How a two-helix minibinder changed against DedD

The target is the cell division protein DedD from Streptomycetaceae, in a stretch that may be one domain of it.

Target sequence: MFEGKKDRPCWDCYFLELAKVAALRGDCIRKKVGAVLVRPDHRAVITGYNGSEPGGPSCLEGECERCLSDVPAGTGYEGCVEYHAEHNALMWARPEDRIGATLFVTFEPCTDCRKLIRGVGVSSVVWLNHGSLIRRWSI

Starting binder: HESKKEKKKKKKEKKEIKKEMREMQRVFDDVKRSKRRQFMQEYKELKKKGKDKYAEKAYKQYKEAMSKLKQMRKNNAKIYKKEIAALN

Predicted complex (target, then binder):
Amino acid sequence: MFEGKKDRPCWDCYFLELAKVAALRGDCIRKKVGAVLVRPDHRAVITGYNGSEPGGPSCLEGECERCLSDVPAGTGYEGCVEYHAEHNALMWARPEDRIGATLFVTFEPCTDCRKLIRGVGVSSVVWLNHGSLIRRWSI
Amino acid sequence: HESKKEKKKKKKEKKEIKKEMREMQRVFDDVKRSKRRQFMQEYKELKKKGKDKYAEKAYKQYKEAMSKLKQMRKNNAKIYKKEIAALN
């Protein structure tokens, strides 16, 4: 965890703010979640948000019942054909960019996401509880 | 010796802040590139499937994200330059 300096944001705060910007792309009436995957040297940064993946069925492409419902989404589930922000960031990343990386996400990762994150070689996850409290999982 | 120590510490700190500034600017550029690539693919797929309403929503959200990134980049540069100048 980076300690904040006077006016300069700490790295955790900085990347979490970038994750919030990634969340703006959320196309569902549900919670918008954003993620940023960052290499240890900060040389490659990959963003993700909850929703679509390239080439697959997704809510953003209108290929699940939840995305096809444009009035109250009472039957939509984020896990039906939709991927979490963590999943999307990791799928956009090259394998070499995931090893030792830190994943910043605007919401606590679920159990399935935690298994994936560990399995691809990510070394830590940072997230926001209640939109403001920074939490960290060091793997 | 204390004067030398202090000067060396300031030089090291300034170098680290400059390095951090370059890293953050590079990160902004990477995030912009990543968001643009993702948006272009999503927009193309939505238009191909006749989902014009959703495509226009995606475009609006993309523009909002780019505007926020531009402002963040600008504000970040100001903060770093101020901190570097304080060490002169």
């Amino acid at each position: 965890m980076f300690e904040g300096k006077k006016d300069r944001p700490c790295w955790d705060c900085y990347f979490l703010e970038l994750a919030k910007v990634a969340a703006l792309r959320g196309d569902c009436i549900r919670k918008k979640v954003g993620a940023v995957l960052v290499r240890p040297d900060h040389r490659a940064v990959i963003t993700g948000y909850n929703g679509s993946e390239p080439g697959g069925p997704s809510c953003l492409e209108g290929e699940c019942e939840r995305c096809l419902s444009d009035v109250p989404a009472g039957t939509g589930y984020e896990g039906c054909v939709e991927y979490h922000a963590e999943h999307n960031a990791l799928m956009w990343a090259r394998p070499e960019d995931r090893i030792g990386a830190t994943l910043f996400v605007t919401f606590e990762p679920c159990t399935d996401c935690r298994k994936l994150i560990r399995g691809v070689g990510v070394s830590s996850v940072v997230w926001l509880n209640h939109g403001s409290l920074i939490r960290r999982w060091s793997i | 010796h204390e004067s030398k120590k202090e000067k060396k510490k300031k030089k090291k700190e300034k170098k680290e802040i400059k390095k951090e500034m370059r890293e953050m600017q590079r990160v902004f550029d990477d995030v912009k590139r990543s968001k643009r690539r993702q948006f272009m693919q999503e927009y193309k797929e939505l238009k191909k499937k006749g989902k014009d309403k959703y495509a226009e929503k995606a475009y609006k959200q993309y523009k909002e994200a780019m505007s926020k990134l531009k402002q963040m980049r600008k504000n970040n540069a100001k903060i770093y330059k101020k901190e570097i100048a304080a060490l002169n």

Every structure and every verdict on binding below was computed from a modelled interface, and nothing was measured.

Step 1 made two edits on the binder's first helix, E23W + E42I. E23 had rested against target W11, while E42 had paired its charge with target R25 and hydrogen-bonded to target Y49. Where E23W + E42I was made, the binder's predicted affinity slipped, so the template stayed as it was. W23 reached W11, F15 and H42 on the target, but I42 hardly met R25, and M24, V27 and F28 all lost contacts with target Y14. An isoleucine cannot replace a salt bridge, which may be part of the cost.

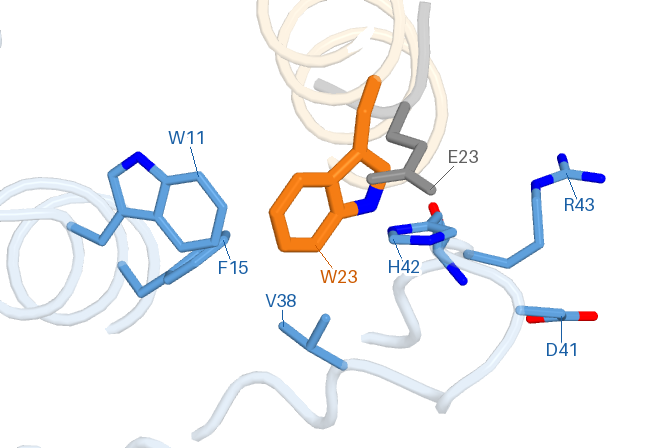
E23W near target W11, F15 and H42, with the old side chain in gray, the new one in orange and the target's residues in blue. Here and below, any dashes link polar atoms that lie close in one sampled model; the text goes by what most predictions agree on, which may be fewer bonds.

Step 2 turned to the second helix with M72R + Y80H. M72 had lain against target E17, L18 and V21, and Y80 against target R8. Carrying M72R + Y80H, the binder was predicted to bind far worse than the template, which was kept. The model gave no reliable placement for either new residue. Arginine is charged, and probably sat poorly beside L18 and V21, though the pair was never separated.

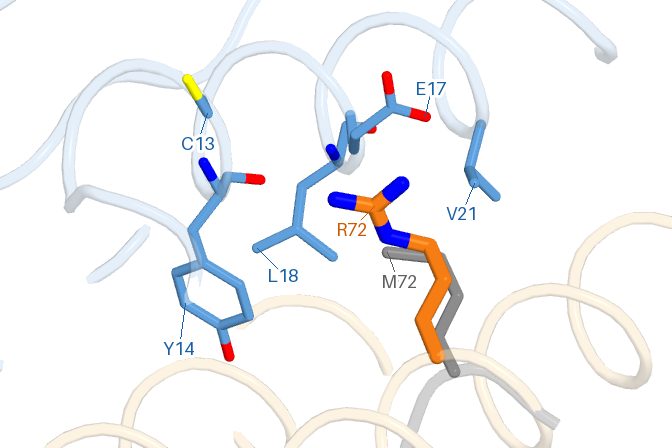
M72R, laid onto the earlier design's pose, near target E17, L18 and V21.

Step 3 was a single edit, L69N, also on the second helix, where L69 had packed against target V21. The complex formed by the target and the binder bearing L69N was predicted to be looser than with the template, and the edit was dropped. N69 could not be placed with confidence. The likely reason is polarity: asparagine offers a greasy valine little in return for a lost leucine.

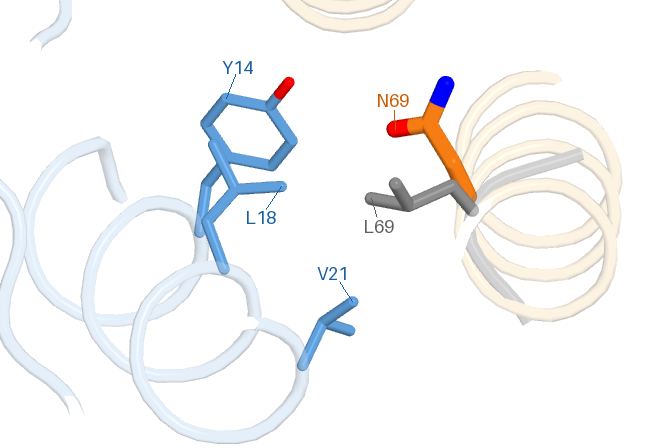
L69N near target Y14, L18 and V21.

Step 4 combined E20W + E42A on the first helix. E20 had formed a salt bridge with target R8, and E42 had its contacts with target R25 and Y49. Binding after E20W + E42A was predicted to be much weaker, and the template was unchanged. Neither new side chain had a dependable position. Both edits removed a negative charge that had faced an arginine, which probably hurt, but the step cannot divide the blame.

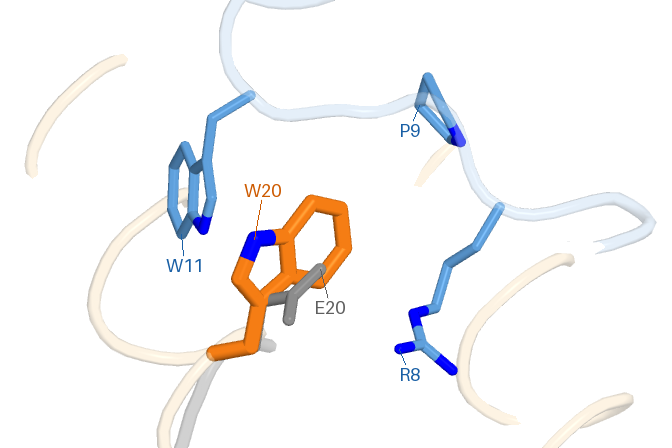
E20W, laid onto the earlier design's pose, near target R8, P9 and W11.

Step 5 made V31Y alone, midway along the first helix, where V31 had packed against target L18 and V45. Where V31Y was made, the binder's predicted affinity fell sharply, and V31 was retained. The model did not settle on a pose for Y31. Tyrosine is much larger than valine, so a lack of room is a reasonable guess.

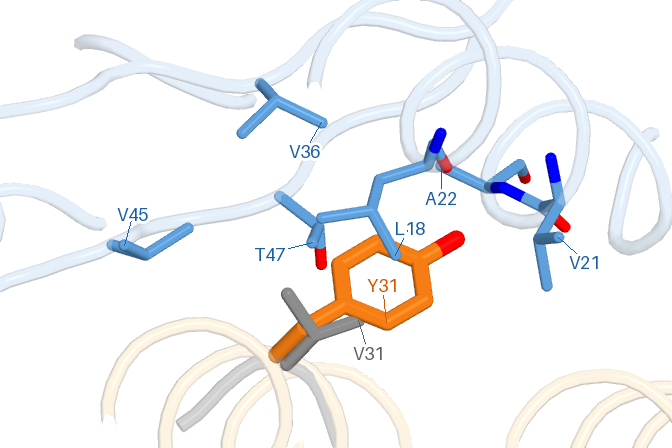
V31Y, laid onto the earlier design's pose, near target L18, V45 and T47.

Step 6 paired M24S + L46H on the first helix. M24 had packed against target W11 and Y14 and made a hydrogen bond to Y14 through its own backbone; L46 had no steady contact. Carrying M24S + L46H, the binder was predicted to bind worse than the template, which went forward unaltered. H46 gained packing on target G55 and a hydrogen bond to its backbone, but S24 kept only W11. Serine is small and polar, so it probably filled the space beside the target's aromatic rings less well.

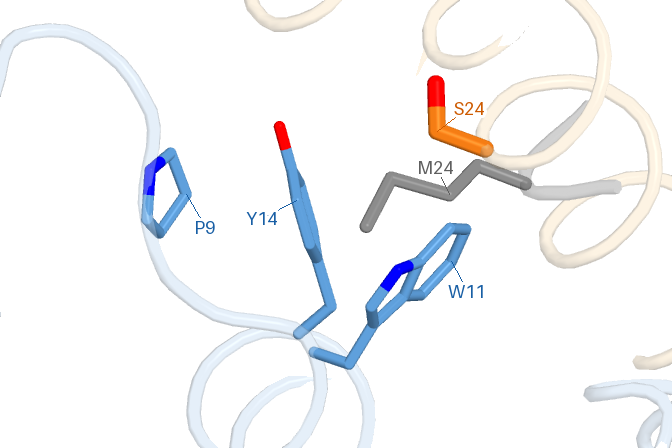
M24S near target W11 and Y14.

Step 7 tried R26S + Q41R, again on the first helix. R26 had sat close to target R43, like charge near like, and Q41 had packed on target W92. The complex formed by the target and the binder bearing R26S + Q41R was predicted to be no different from that with the template, and the edits were not carried forward. S26 had no steady contact, R41 still lay on W92, and Q38 lost a hydrogen bond to target T47. Removing the like charge brought no visible gain, perhaps because R26 was never pressed hard against R43.

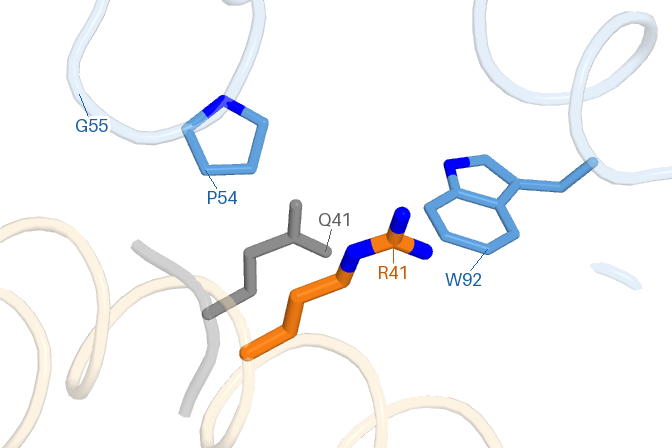
Q41R near target W92, P54 and G55.

Step 8 made E20R + R37V. E20 had its salt bridge with target R8, and R37, further along the same helix, had packed on target W92. Binding after E20R + R37V was predicted to be much weaker, so both original residues remained. Neither replacement could be placed reliably. An arginine at 20 would put positive charge beside the positive R8, a likely source of repulsion.

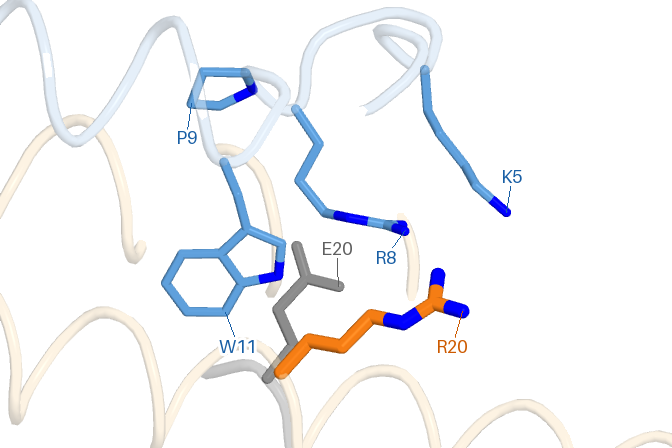
E20R, laid onto the earlier design's pose, near target R8, P9 and W11.

Step 9 made E42V + E83R. E42 had touched target R25 and Y49; E83, near the end of the second helix, had packed on target R8, paired with its charge and hydrogen-bonded to its backbone. Where E42V + E83R was made, the binder's predicted affinity dropped a long way, and the template held. No trustworthy pose emerged for V42 or R83. R83 probably repelled R8, although V42 may also have contributed.

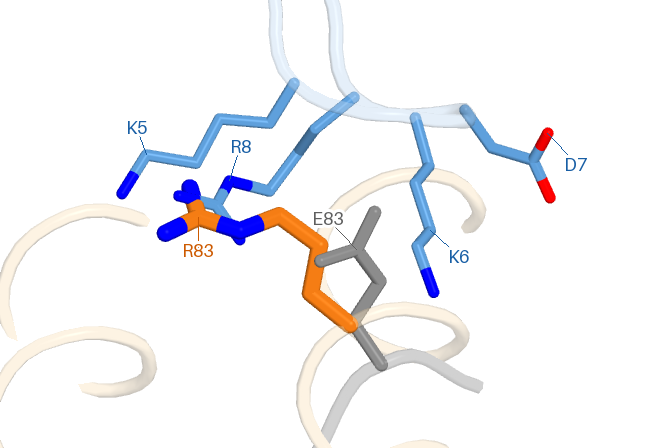
E83R, laid onto the earlier design's pose, near target D7 and R8.

Step 10 made E20V by itself, again replacing the partner of target R8. Carrying E20V, the binder was predicted to bind far worse than the template, and E20 stayed. V20 had no clear placement. With no second edit to share the loss, this step ties it to position 20: valine has no charge to offer an arginine.

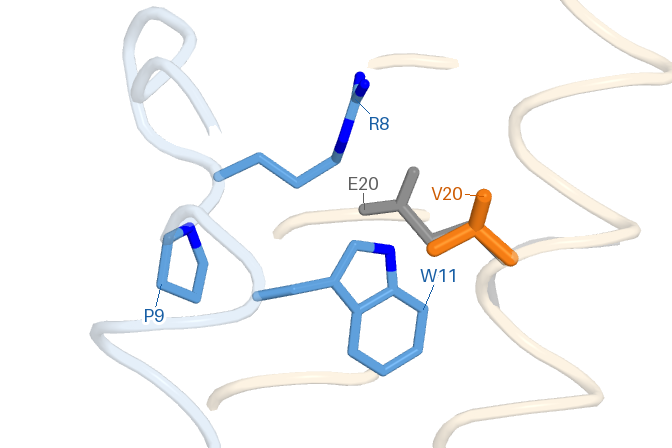
E20V, laid onto the earlier design's pose, near target R8, P9 and W11.

Step 11 put M24L + E83Y together. M24 had its contacts with target W11 and Y14, and E83 its several contacts with target R8. The complex formed by the target and the binder bearing M24L + E83Y was predicted to be far looser than with the template, which was kept. Neither L24 nor Y83 settled convincingly. Tyrosine cannot form the salt bridge E83 had made, a plausible cause, but the effect of M24L is unknown.

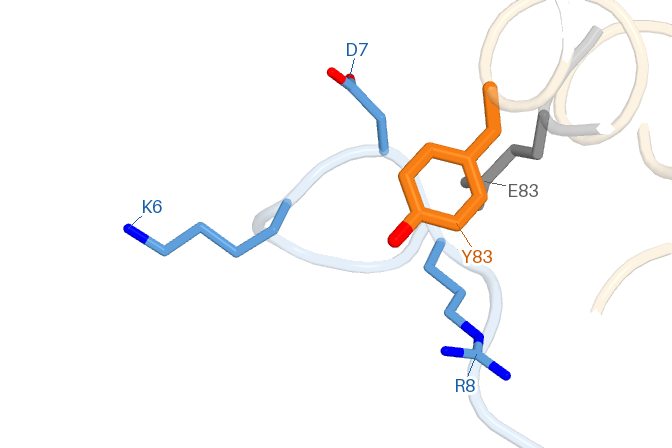
E83Y near target D7 and R8.

Step 12 made F28Y + Y80F, one edit on each helix. F28 had packed on target Y14 and L18, and Y80 on target R8. Binding after F28Y + Y80F was predicted to be the same, and the template was not replaced. Y28 kept both neighbours and added a hydrogen bond to Y14 from its backbone; F80 still packed on R8, while E83 lost its bond to the R8 backbone. Each edit exchanged one aromatic ring for another, which probably explains the small effect.

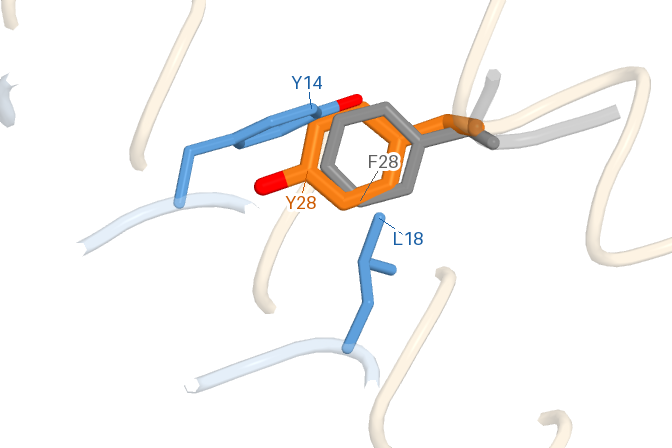
F28Y near target Y14 and L18.

Step 13 made Y54F + M72I on the second helix. Y54 had no steady contact, and M72 had packed on target E17, L18 and V21. Where Y54F + M72I was made, the binder's predicted affinity climbed, and this design became the new template. F54 now packed on target E61, while I72 kept only E17. The contacts do not explain the gain clearly, and neither edit can claim it alone.

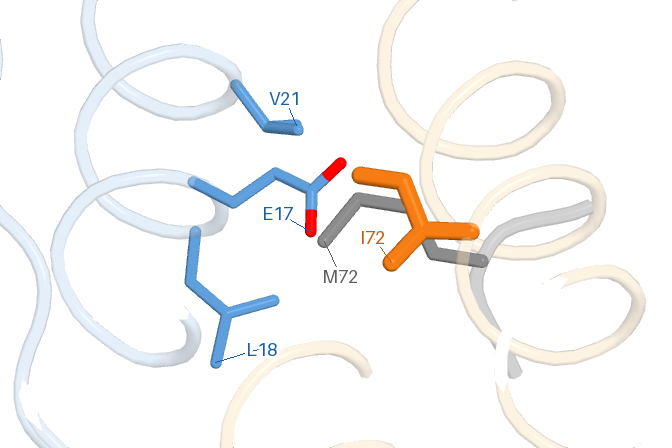
M72I near target E17, L18 and V21.

Step 14, on that new template, made E20Q + V31E. E20 still held its salt bridge with target R8, and V31 now packed on target V45. Carrying E20Q + V31E, the binder was predicted to bind far worse than the template, so neither edit was kept. Both new residues lacked a confident position. Glutamine resembles glutamate in size but has no charge, so losing the pairing with R8 probably mattered; V31E may have added to the harm.

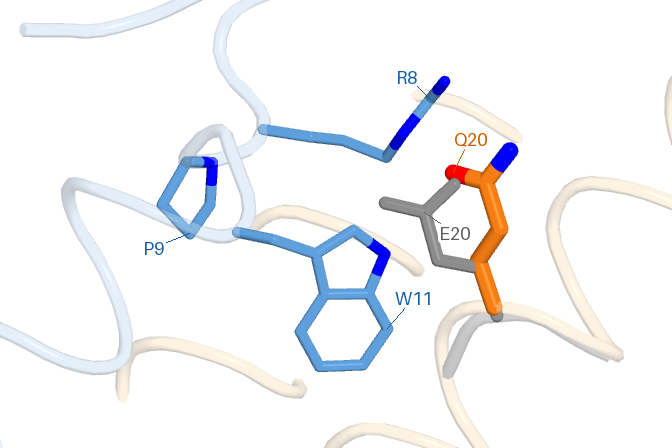
E20Q, laid onto the earlier design's pose, near target R8, P9 and W11.

Step 15 made D30Y + Y80T. D30, on the first helix, had formed a salt bridge with target R43 and packed on target V45; Y80 had packed on target R8. The complex formed by the target and the binder bearing D30Y + Y80T was predicted to be far looser than with the template, which stayed in place. Y30 packed on V45 and hydrogen-bonded to its backbone, but T80 had only a faint contact with R8, and S34 lost its hydrogen bonds to target T47. The bulk of Y30 may have disturbed its surroundings, though Y80T clouds the reading.

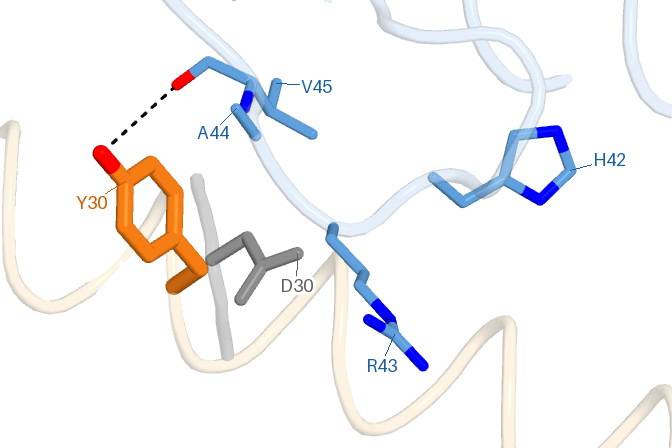
D30Y near target R43, A44 and V45.

Step 16 made F54R + Q61F on the second helix. F54, introduced in step 13, had packed on target E61; Q61 had packed on target R25 and hydrogen-bonded to it and to the backbone of target L24. Binding after F54R + Q61F was predicted to be stronger, and both edits entered the template. R54 formed a salt bridge with target E63, kept E61 and hydrogen-bonded to the backbone of target G56. F61 kept only its packing on R25. Opposite charges at 54 and E63 probably helped, but the two edits were not tested apart.

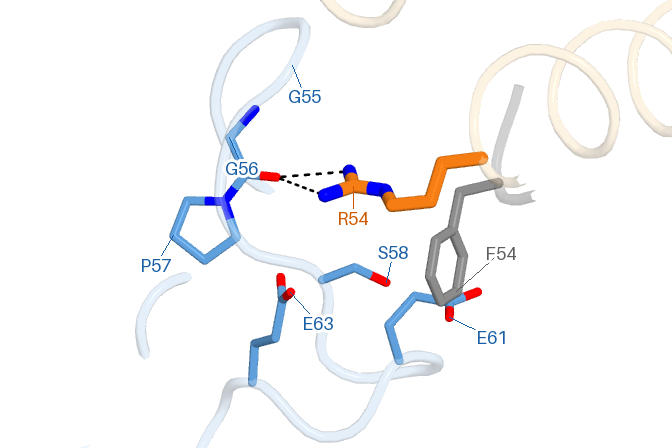
F54R near target G56, E61 and E63.

Step 17 made E20D + D30S on the first helix. E20 had its salt bridge with target R8; D30 had one with target R43 and also met target A44. Where E20D + D30S was made, the binder's predicted affinity was preserved, and the template did not change. D20 kept the salt bridge, while S30 moved to V45, packing on it and hydrogen-bonding to its backbone. Aspartate carries the same charge as glutamate, which probably kept R8 satisfied.

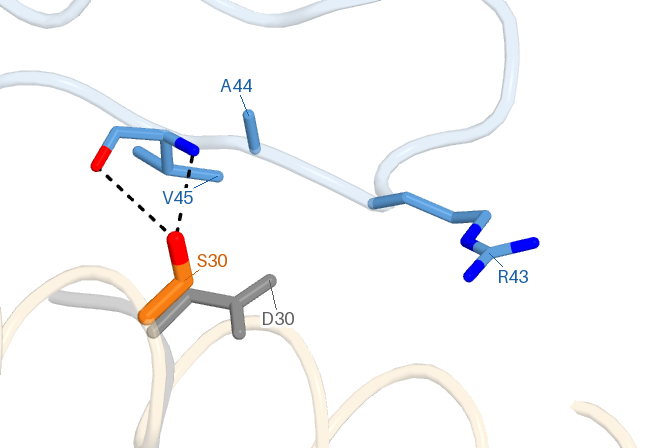
D30S near target R43, A44 and V45.

Step 18 made K35L alone, on the first helix, where K35 had packed on target T47. Carrying K35L, the binder was predicted to bind better than the template, and it became the new one. L35 still packed on T47 and now also on target A22, although F61 lost its contact with R25. Leucine is uncharged and greasy, so it probably suited the alanine better than lysine did.

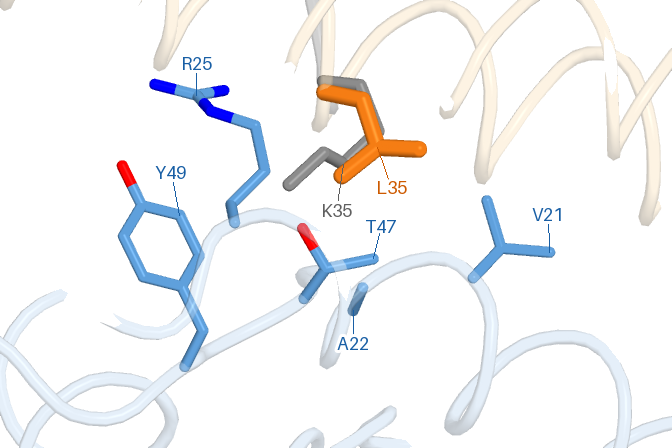
K35L near target A22 and T47.

Step 19 made E20D + V27I on the first helix. E20 had its salt bridge with target R8, and V27 had packed on target Y14 and F15. The complex formed by the target and the binder bearing E20D + V27I was predicted to be no different from that with the template, so neither edit was adopted. D20 kept its salt bridge and I27 added target W11 to its neighbours, while I17 lost R8 and L69 lost V21. Both swaps were conservative, which fits the small effect.

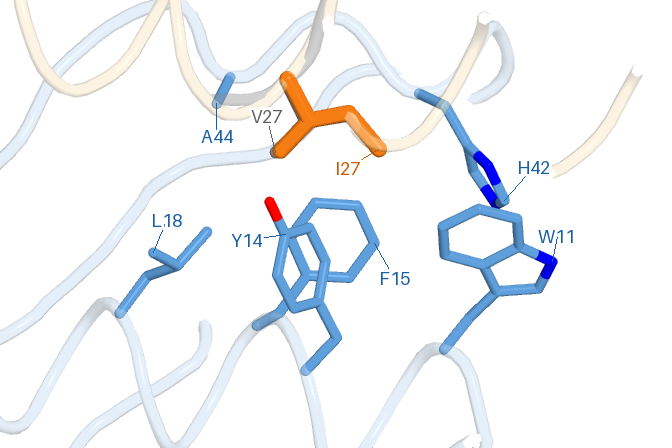
V27I near target W11, Y14 and F15.

The best design was therefore the one from step 18, carrying K35L, Y54R, Q61F and M72I relative to the start, and predicted to bind far better than it.

Final binder: HESKKEKKKKKKEKKEIKKEMREMQRVFDDVKRSLRRQFMQEYKELKKKGKDKRAEKAYKFYKEAMSKLKQIRKNNAKIYKKEIAALN

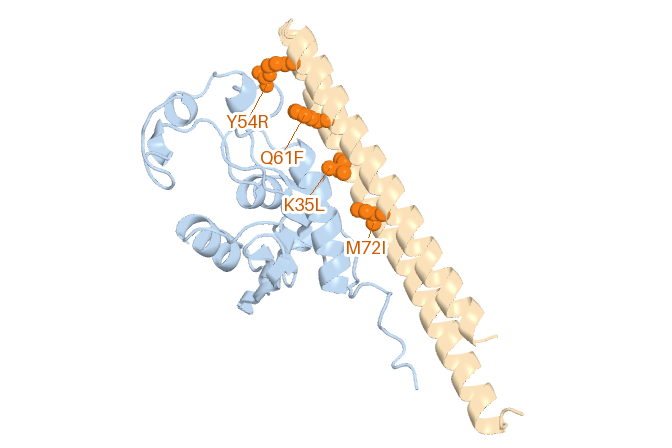
The whole final complex, with the target in pale blue, the binder in pale orange and the side chains that differ from the start as orange spheres.

For this target, the predictions favor a negative charge at binder position 20, facing target R8. Aspartate served as well as glutamate there, in company with other edits, while valine alone was costly and tryptophan, arginine and glutamine all appeared in losing pairs. Glutamate at 83 meets the same arginine and looks worth keeping, though its replacements were never tested alone. Along the middle of the interface, the predictions favor greasy side chains that fit: leucine at 69, valine at 31 without added bulk or charge, and leucine at 35 beside A22 and T47. Methionine at 24, valine or isoleucine at 27, and phenylalanine or tyrosine at 28 all suit the patch around W11, Y14 and F15. Position 72 accepted isoleucine, and arginine there is best avoided, though both were tried in pairs. An arginine at 54, near E61 and E63, is a promising but unisolated choice. An aromatic residue at 80 and a small or acidic one at 30 also look safer than the alternatives tried. Above all, avoid placing positive charge against R8 or polar groups against the greasy patch.